Researcher: The target is an ester cyclase from Kordiimonas, possibly just one domain of it: MTTEQLRKFMENFIFDIRAGNNLDRVSDYMAEEVFAHQIMAEGGETVKRSPANYREHIEEFQKFFGPFEITIEDMLVDSDKVLVRWCQKGCHNISLEGEEPTKRPLTEVTSTIYRIQDGKIVEYWLQTDRAGMSNQLKAFNADTLT

The starting design is an 80-residue minibinder: MNFFDEFKKEATSELAKEHFRDLEEYVEEAKRNGEIPPSKISSELIDRIYEFHKDNKSKLTKEEVSLLHRAMYMILLMFQ

Predicted starting complex, target first:
Amino acid sequence: MTTEQLRKFMENFIFDIRAGNNLDRVSDYMAEEVFAHQIMAEGGETVKRSPANYREHIEEFQKFFGPFEITIEDMLVDSDKVLVRWCQKGCHNISLEGEEPTKRPLTEVTSTIYRIQDGKIVEYWLQTDRAGMSNQLKAFNADTLT
Amino acid sequence: MNFFDEFKKEATSELAKEHFRDLEEYVEEAKRNGEIPPSKISSELIDRIYEFHKDNKSKLTKEEVSLLHRAMYMILLMFQ
């Protein structure tokens, strides 16, 4: 695939699948076995993804964040790898039983390097601003103590 | 140092600390069996938090409930 083809492929993946707009097409983008590396200093985890279980994961994101949109902030292509930096804007849509979700804005910021082989995603390295997410959730609780 | 250390440190009661140790042990057992953690491990951990909260909510402080709630979101982000 050319640089332009890889860029378009990743733009379409982010819109259709990661943003949840056309989950029926997940197998058009993802190989049957994808290694998803969660990068963190405390020791990351690798999750094995299939098209089906990735779809289920995005459906879980939709429950937690409500309707959300993804903005691609930057995209860099080099050889068989595409780096995507995104911002997800949704809301605080789920809480524990007996607690009401605030519905306040909730922002997730992430950088992911995707490796593409034979026109499909086969591996990615993902790093999310976990501190930013934790701080937003803590602020919701502080606001309810008035 | 691992993902659960922050939650164990922030938990104020032995009841809540034990819960986070149990979650950590669940992940470590899955890893010890020679498998990459199952694709549903985040939902299984989140379900365990729901069950723990349901079973113990009269014994939990408001701060501990907030911690469990944040842990659900952070687990979801850990297994993207």

Where do they meet?

Modeller: The binder's fourth helix lies against target helices bearing F61, F64, M133 and L137. Around these are the target's I94–P101 loop and strands carrying E45–R49 and E108. Every structure and binding change here is computed, not observed. Each round is compared with the reference, the best design so far.

Researcher: Do F3H, E10R, K54P and Y73G together improve affinity?

Modeller: No, predicted affinity drops sharply. Binder Y73 nestles among target F64, F65, H92, I94, L106 and L137, while glycine only grazes F64. The other swapped residues hardly reach the target, so the emptied pocket is a likely cause, though proline may also disturb the third helix.

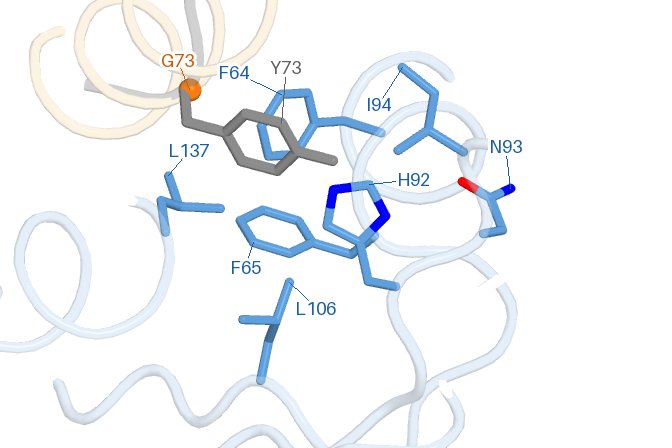
Y73G near target F64, F65 and H92, with the old side chain gray, the new orange and target residues blue. Each close-up shows one of several predicted models, with close polar atoms joined by dashes; the text goes by what most predictions agree on, which may be fewer bonds.

Researcher: Does combining M1L, N2A, F3V and L77R reduce the binder's hold?

Modeller: Yes, the modelled hold is greatly reduced. Binder L77 rests against target F61, T128 and M133. Arginine gains a salt bridge to target E108 but brings positive charge near R18 and into greasy surroundings. That may be the cost, though the N-terminal swaps could contribute.

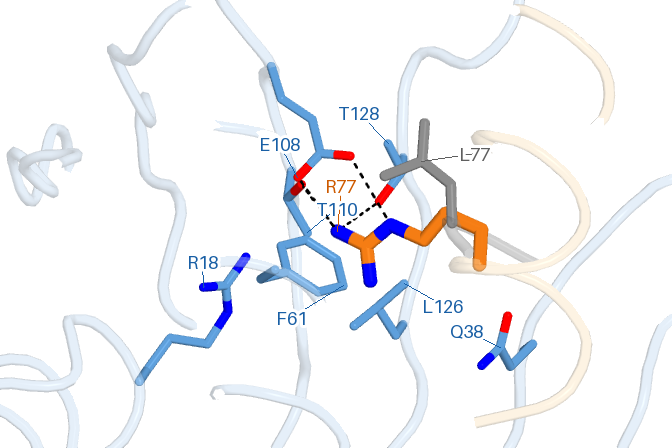
L77R with target R18, F61 and E108.

Researcher: Weaker or stronger with Y50V?

Modeller: Neither, by prediction. Valine gives up most of the tyrosine's contact with target L96, which apparently matters little. The reference stays.

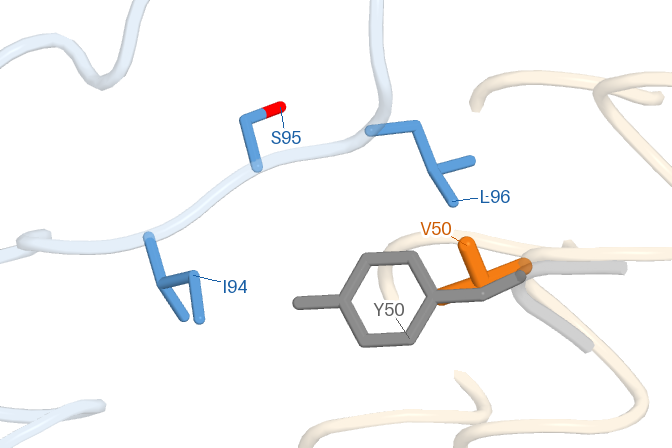
Y50V beside target I94, S95 and L96.

Researcher: What affinity change is expected from K40L, Y73E, F79L and Q80A?

Modeller: A large decrease, with the pose too uncertain to read new contacts. The swaps remove the lysine that pairs with target E56, the pocket-filling ring at 73, the ring against target V47, and the glutamine that hydrogen-bonds to target E108. Their effects can't be separated.

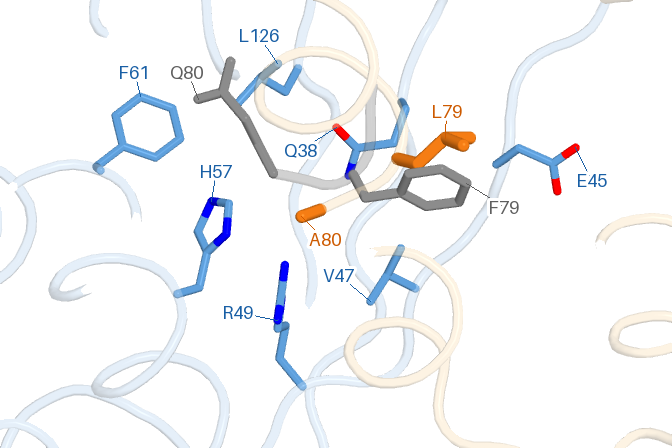
Q80A and F79L laid onto the earlier design's pose, near target V47, R49 and F61.

Researcher: Does S39A compromise recognition?

Modeller: No, predicted recognition improves, and this becomes the reference. Serine hydrogen-bonds to target N53. Alanine instead sits against target V47 and R49, and the backbones of binder A39 and P37 both bond to the backbone of target K48. A small nonpolar side chain probably lets this segment settle against the strand.

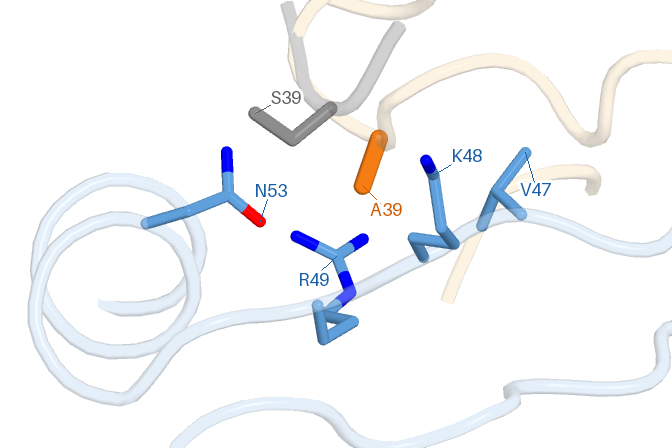
S39A with target V47, K48, R49 and N53.

Researcher: What would you anticipate from Y73F?

Modeller: Essentially no change in predicted binding. Hydrogen bonds to the backbone of target F64 and I94 vanish, but the ring keeps its neighbours. That suggests filling the pocket matters more than the hydroxyl.

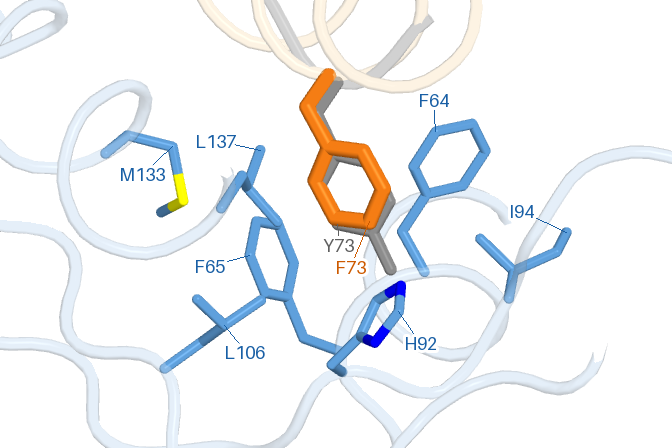
Y73F among target F64, F65, H92 and I94.

Researcher: Does P38V improve affinity?

Modeller: No, computed affinity is steady. Proline and valine both merely brush target V47 and K48, so little is at stake.

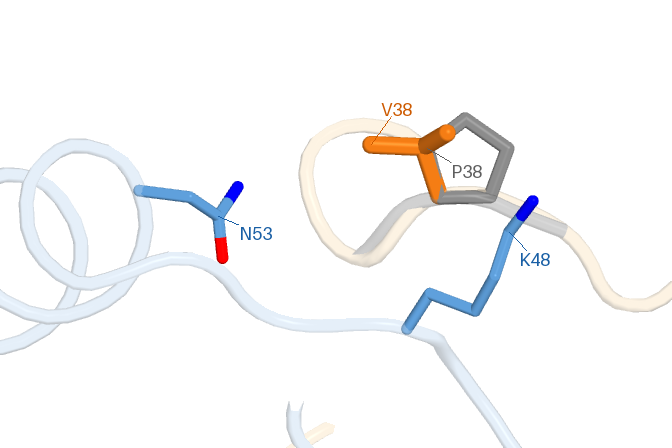
P38V near target K48 and N53.

Researcher: Do A39K, S66E, Y73L and F79I loosen the hold?

Modeller: Yes, the modelled hold is reduced. K39 puts positive charge beside target R49 and loses the backbone bond to K48. L73 misses target H92, I94 and L106, and I79 misses E45. Any of these could outweigh the new hydrogen bond from E66 to target T144.

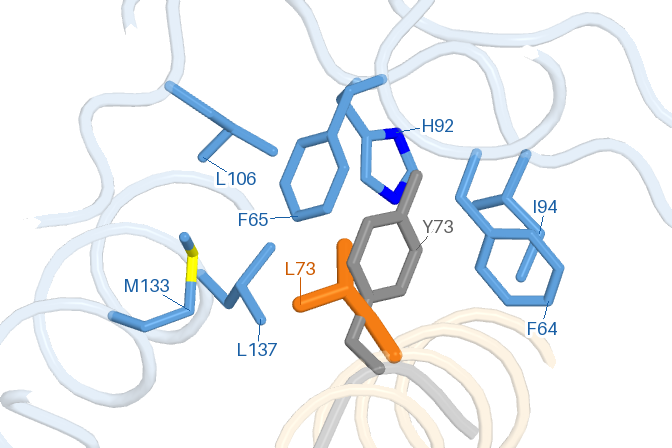
Y73L with target F64, H92, I94 and L106.

Researcher: Weaker or stronger with K62A?

Modeller: Neither, in the prediction. Alanine scarcely reaches target L145, which the lysine leans on, so that contact looks dispensable.

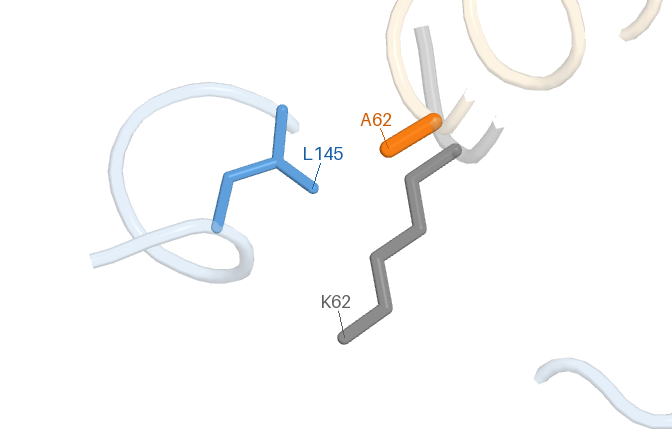
K62A beside target L145.

Researcher: What change is expected from P38V, L76Y, M78F and F79S?

Modeller: A large decrease in predicted affinity. Y76 adds a hydrogen bond to target E60, and F78 keeps methionine's neighbours. But S79 loses side-chain contact with target E45 and V47, and binder I36 lets go of target F35 and T46. P38V is neutral alone, so I suspect crowding at 76 or the missing ring at 79.

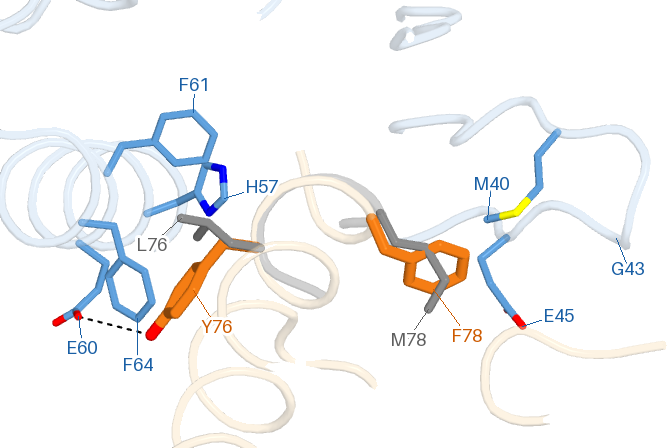
L76Y and M78F with target M40, E45, E60 and F64.

Researcher: Do E10L, M72G, Y73S and Q80E compromise recognition?

Modeller: Yes, severely, according to the model. G72 and S73 surrender most of their nonpolar contacts, including those with target L96 and I94. E80 forms a salt bridge with target R18 but faces the like charge of E108, where glutamine makes a hydrogen bond. Lost packing and repulsion may both contribute.

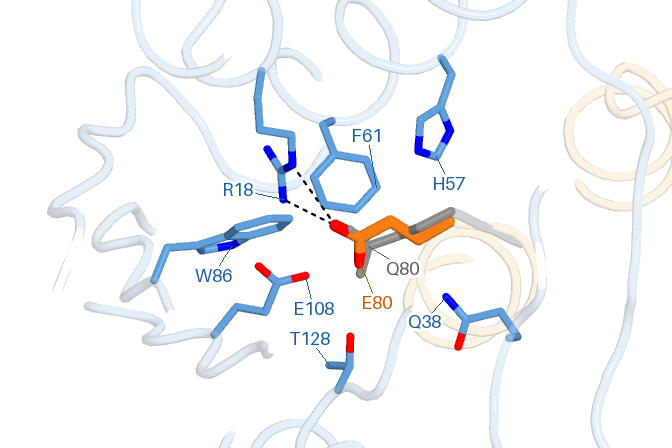
Q80E with target R18, F61 and E108.

Researcher: What would you anticipate from L76F?

Modeller: A decline in predicted binding. The ring adds target H57 and F65 to leucine's neighbours, E60, F61 and F64, yet binder H69 loses contact with target H92. The extra bulk probably shifts the helix, which would also fit the earlier result with tyrosine here.

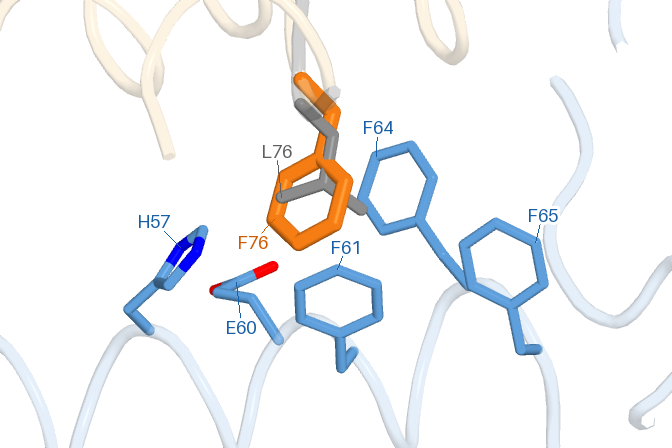
L76F among target H57, E60, F61, F64 and F65.

Researcher: Do K31R, E63R, L68N and H69L improve affinity?

Modeller: No, predicted affinity is steady. R31 preserves the salt bridge to target E45, R63 meets target L145, and N68 stays marginal. L69 forfeits histidine's hydrogen bonds but still lies against target H92, S95 and L96, so nonpolar contact may suffice there.

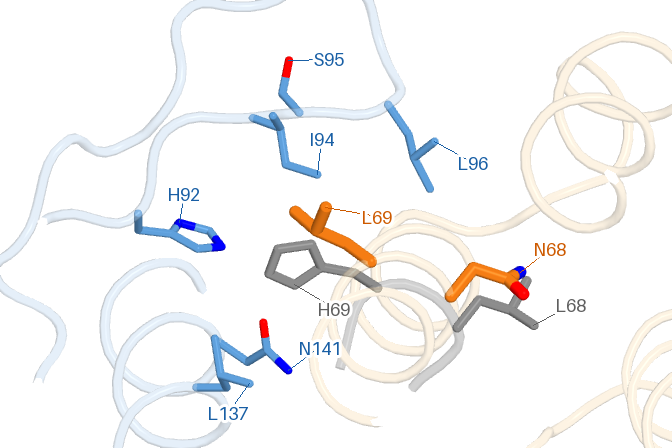
H69L and L68N near target H92, I94, S95 and L96.

Researcher: Does M74I reduce the hold?

Modeller: No, the modelled hold is unaffected. Isoleucine loses target S134 but keeps R130 and M133, apparently enough for this patch. The reference still carries only S39A.

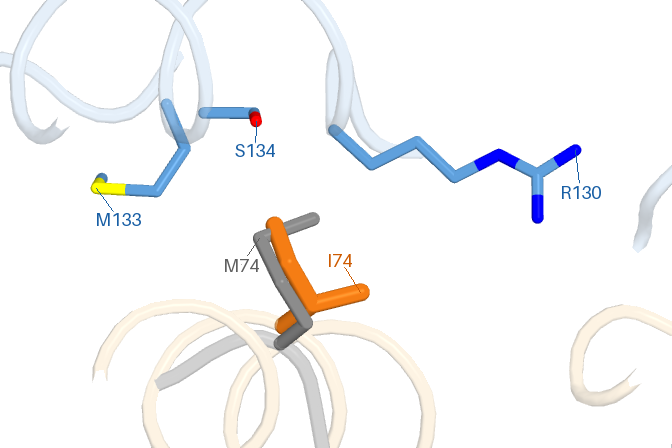
M74I with target R130, M133 and S134.

Researcher: Weaker or stronger with M1F, K31V, A39V and S66L?

Modeller: Weaker, by prediction. V39 sits by target N53 and E56, and both backbone bonds to K48 disappear. V31 cannot form the salt bridge to target E45. F1 makes no lasting contact, and L66 trades a hydrogen bond for wider contact around target N141. The lost strand pairing is plausibly involved, but isn't isolated.

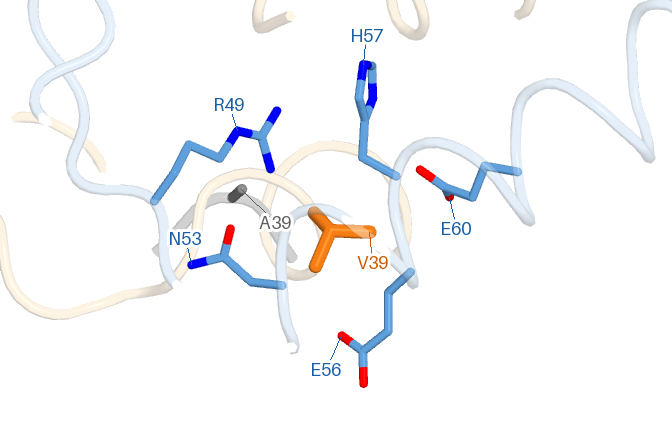
A39V, with the old binder laid onto the new pose, near target R49, N53 and E56.

Researcher: What change is expected from N2E, K31F, A39R and H53Q?

Modeller: A decrease in computed affinity. R39 gains a salt bridge to target E56 but leaves the strand, as does binder I36, and F31 loses the charge pairing with target E45. New contacts, from E2 to target E42 and Q53 to target E97, don't seem to compensate. This again fits a preference for a small residue at 39.

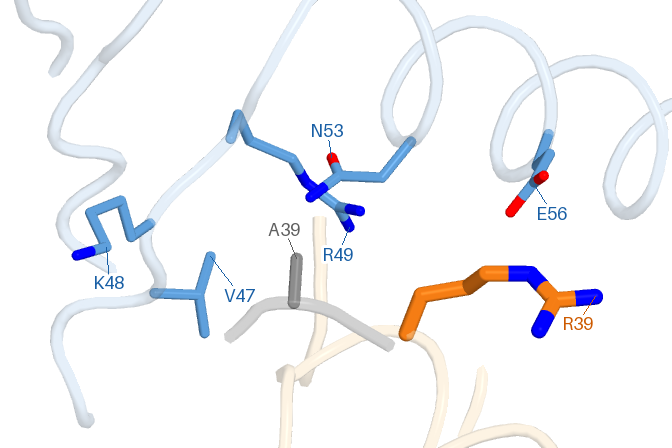
A39R with target V47, K48, R49 and E56.

Researcher: Do K57R, H69W, Y73F and M78H compromise recognition?

Modeller: No, predicted recognition improves, making this the reference. R57 forms a salt bridge with target E97, which lysine hardly reaches. W69 loses the hydrogen bond to target H92 but spreads its broad ring along the loop to E99, E100 and P101. H78 keeps methionine's neighbours and adds a hydrogen bond to target E45. Y73F is neutral alone, so the gain probably comes from the others, in unknown shares.

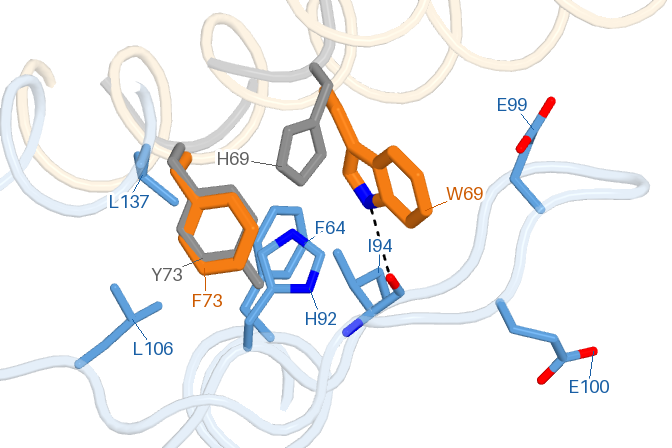
Y73F and H69W with target F64, H92, I94, E99 and E100.

Researcher: Which design is best overall?

Modeller: That one, carrying S39A, K57R, H69W, Y73F and M78H. It is predicted to bind far better than the start, with a confidently modelled interface: MNFFDEFKKEATSELAKEHFRDLEEYVEEAKRNGEIPPAKISSELIDRIYEFHKDNRSKLTKEEVSLLWRAMFMILLHFQ

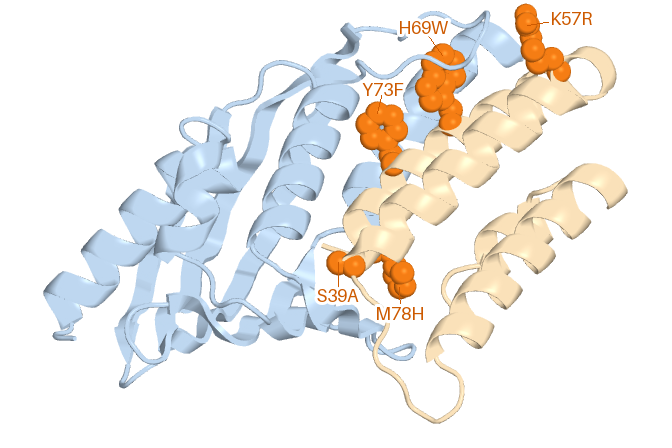
The final complex, with the target pale blue, the binder pale orange and side chains differing from the start as orange spheres.

Researcher: What does this target want from a binder?

Modeller: The predictions favor a snug, largely nonpolar fourth helix. That means an aromatic ring at binder position 73, hydroxyl optional, and leucine at 76 and 77 against target F61. At 39 they favor alanine, allowing backbone pairing with target K48.

Evidence from combined swaps is less certain. It supports keeping binder M72, F79, Q80 and a positive charge at 31, and adding tryptophan at 69, arginine at 57 and histidine at 78. Positions 38, 50, 62 and 74 tolerate the swaps tried.

The predictions disfavor aromatic bulk at 76. Designs also fare worse when they include larger residues at 39, nonaromatic ones at 73, arginine at 77 or glutamate at 80, even where a new salt bridge forms.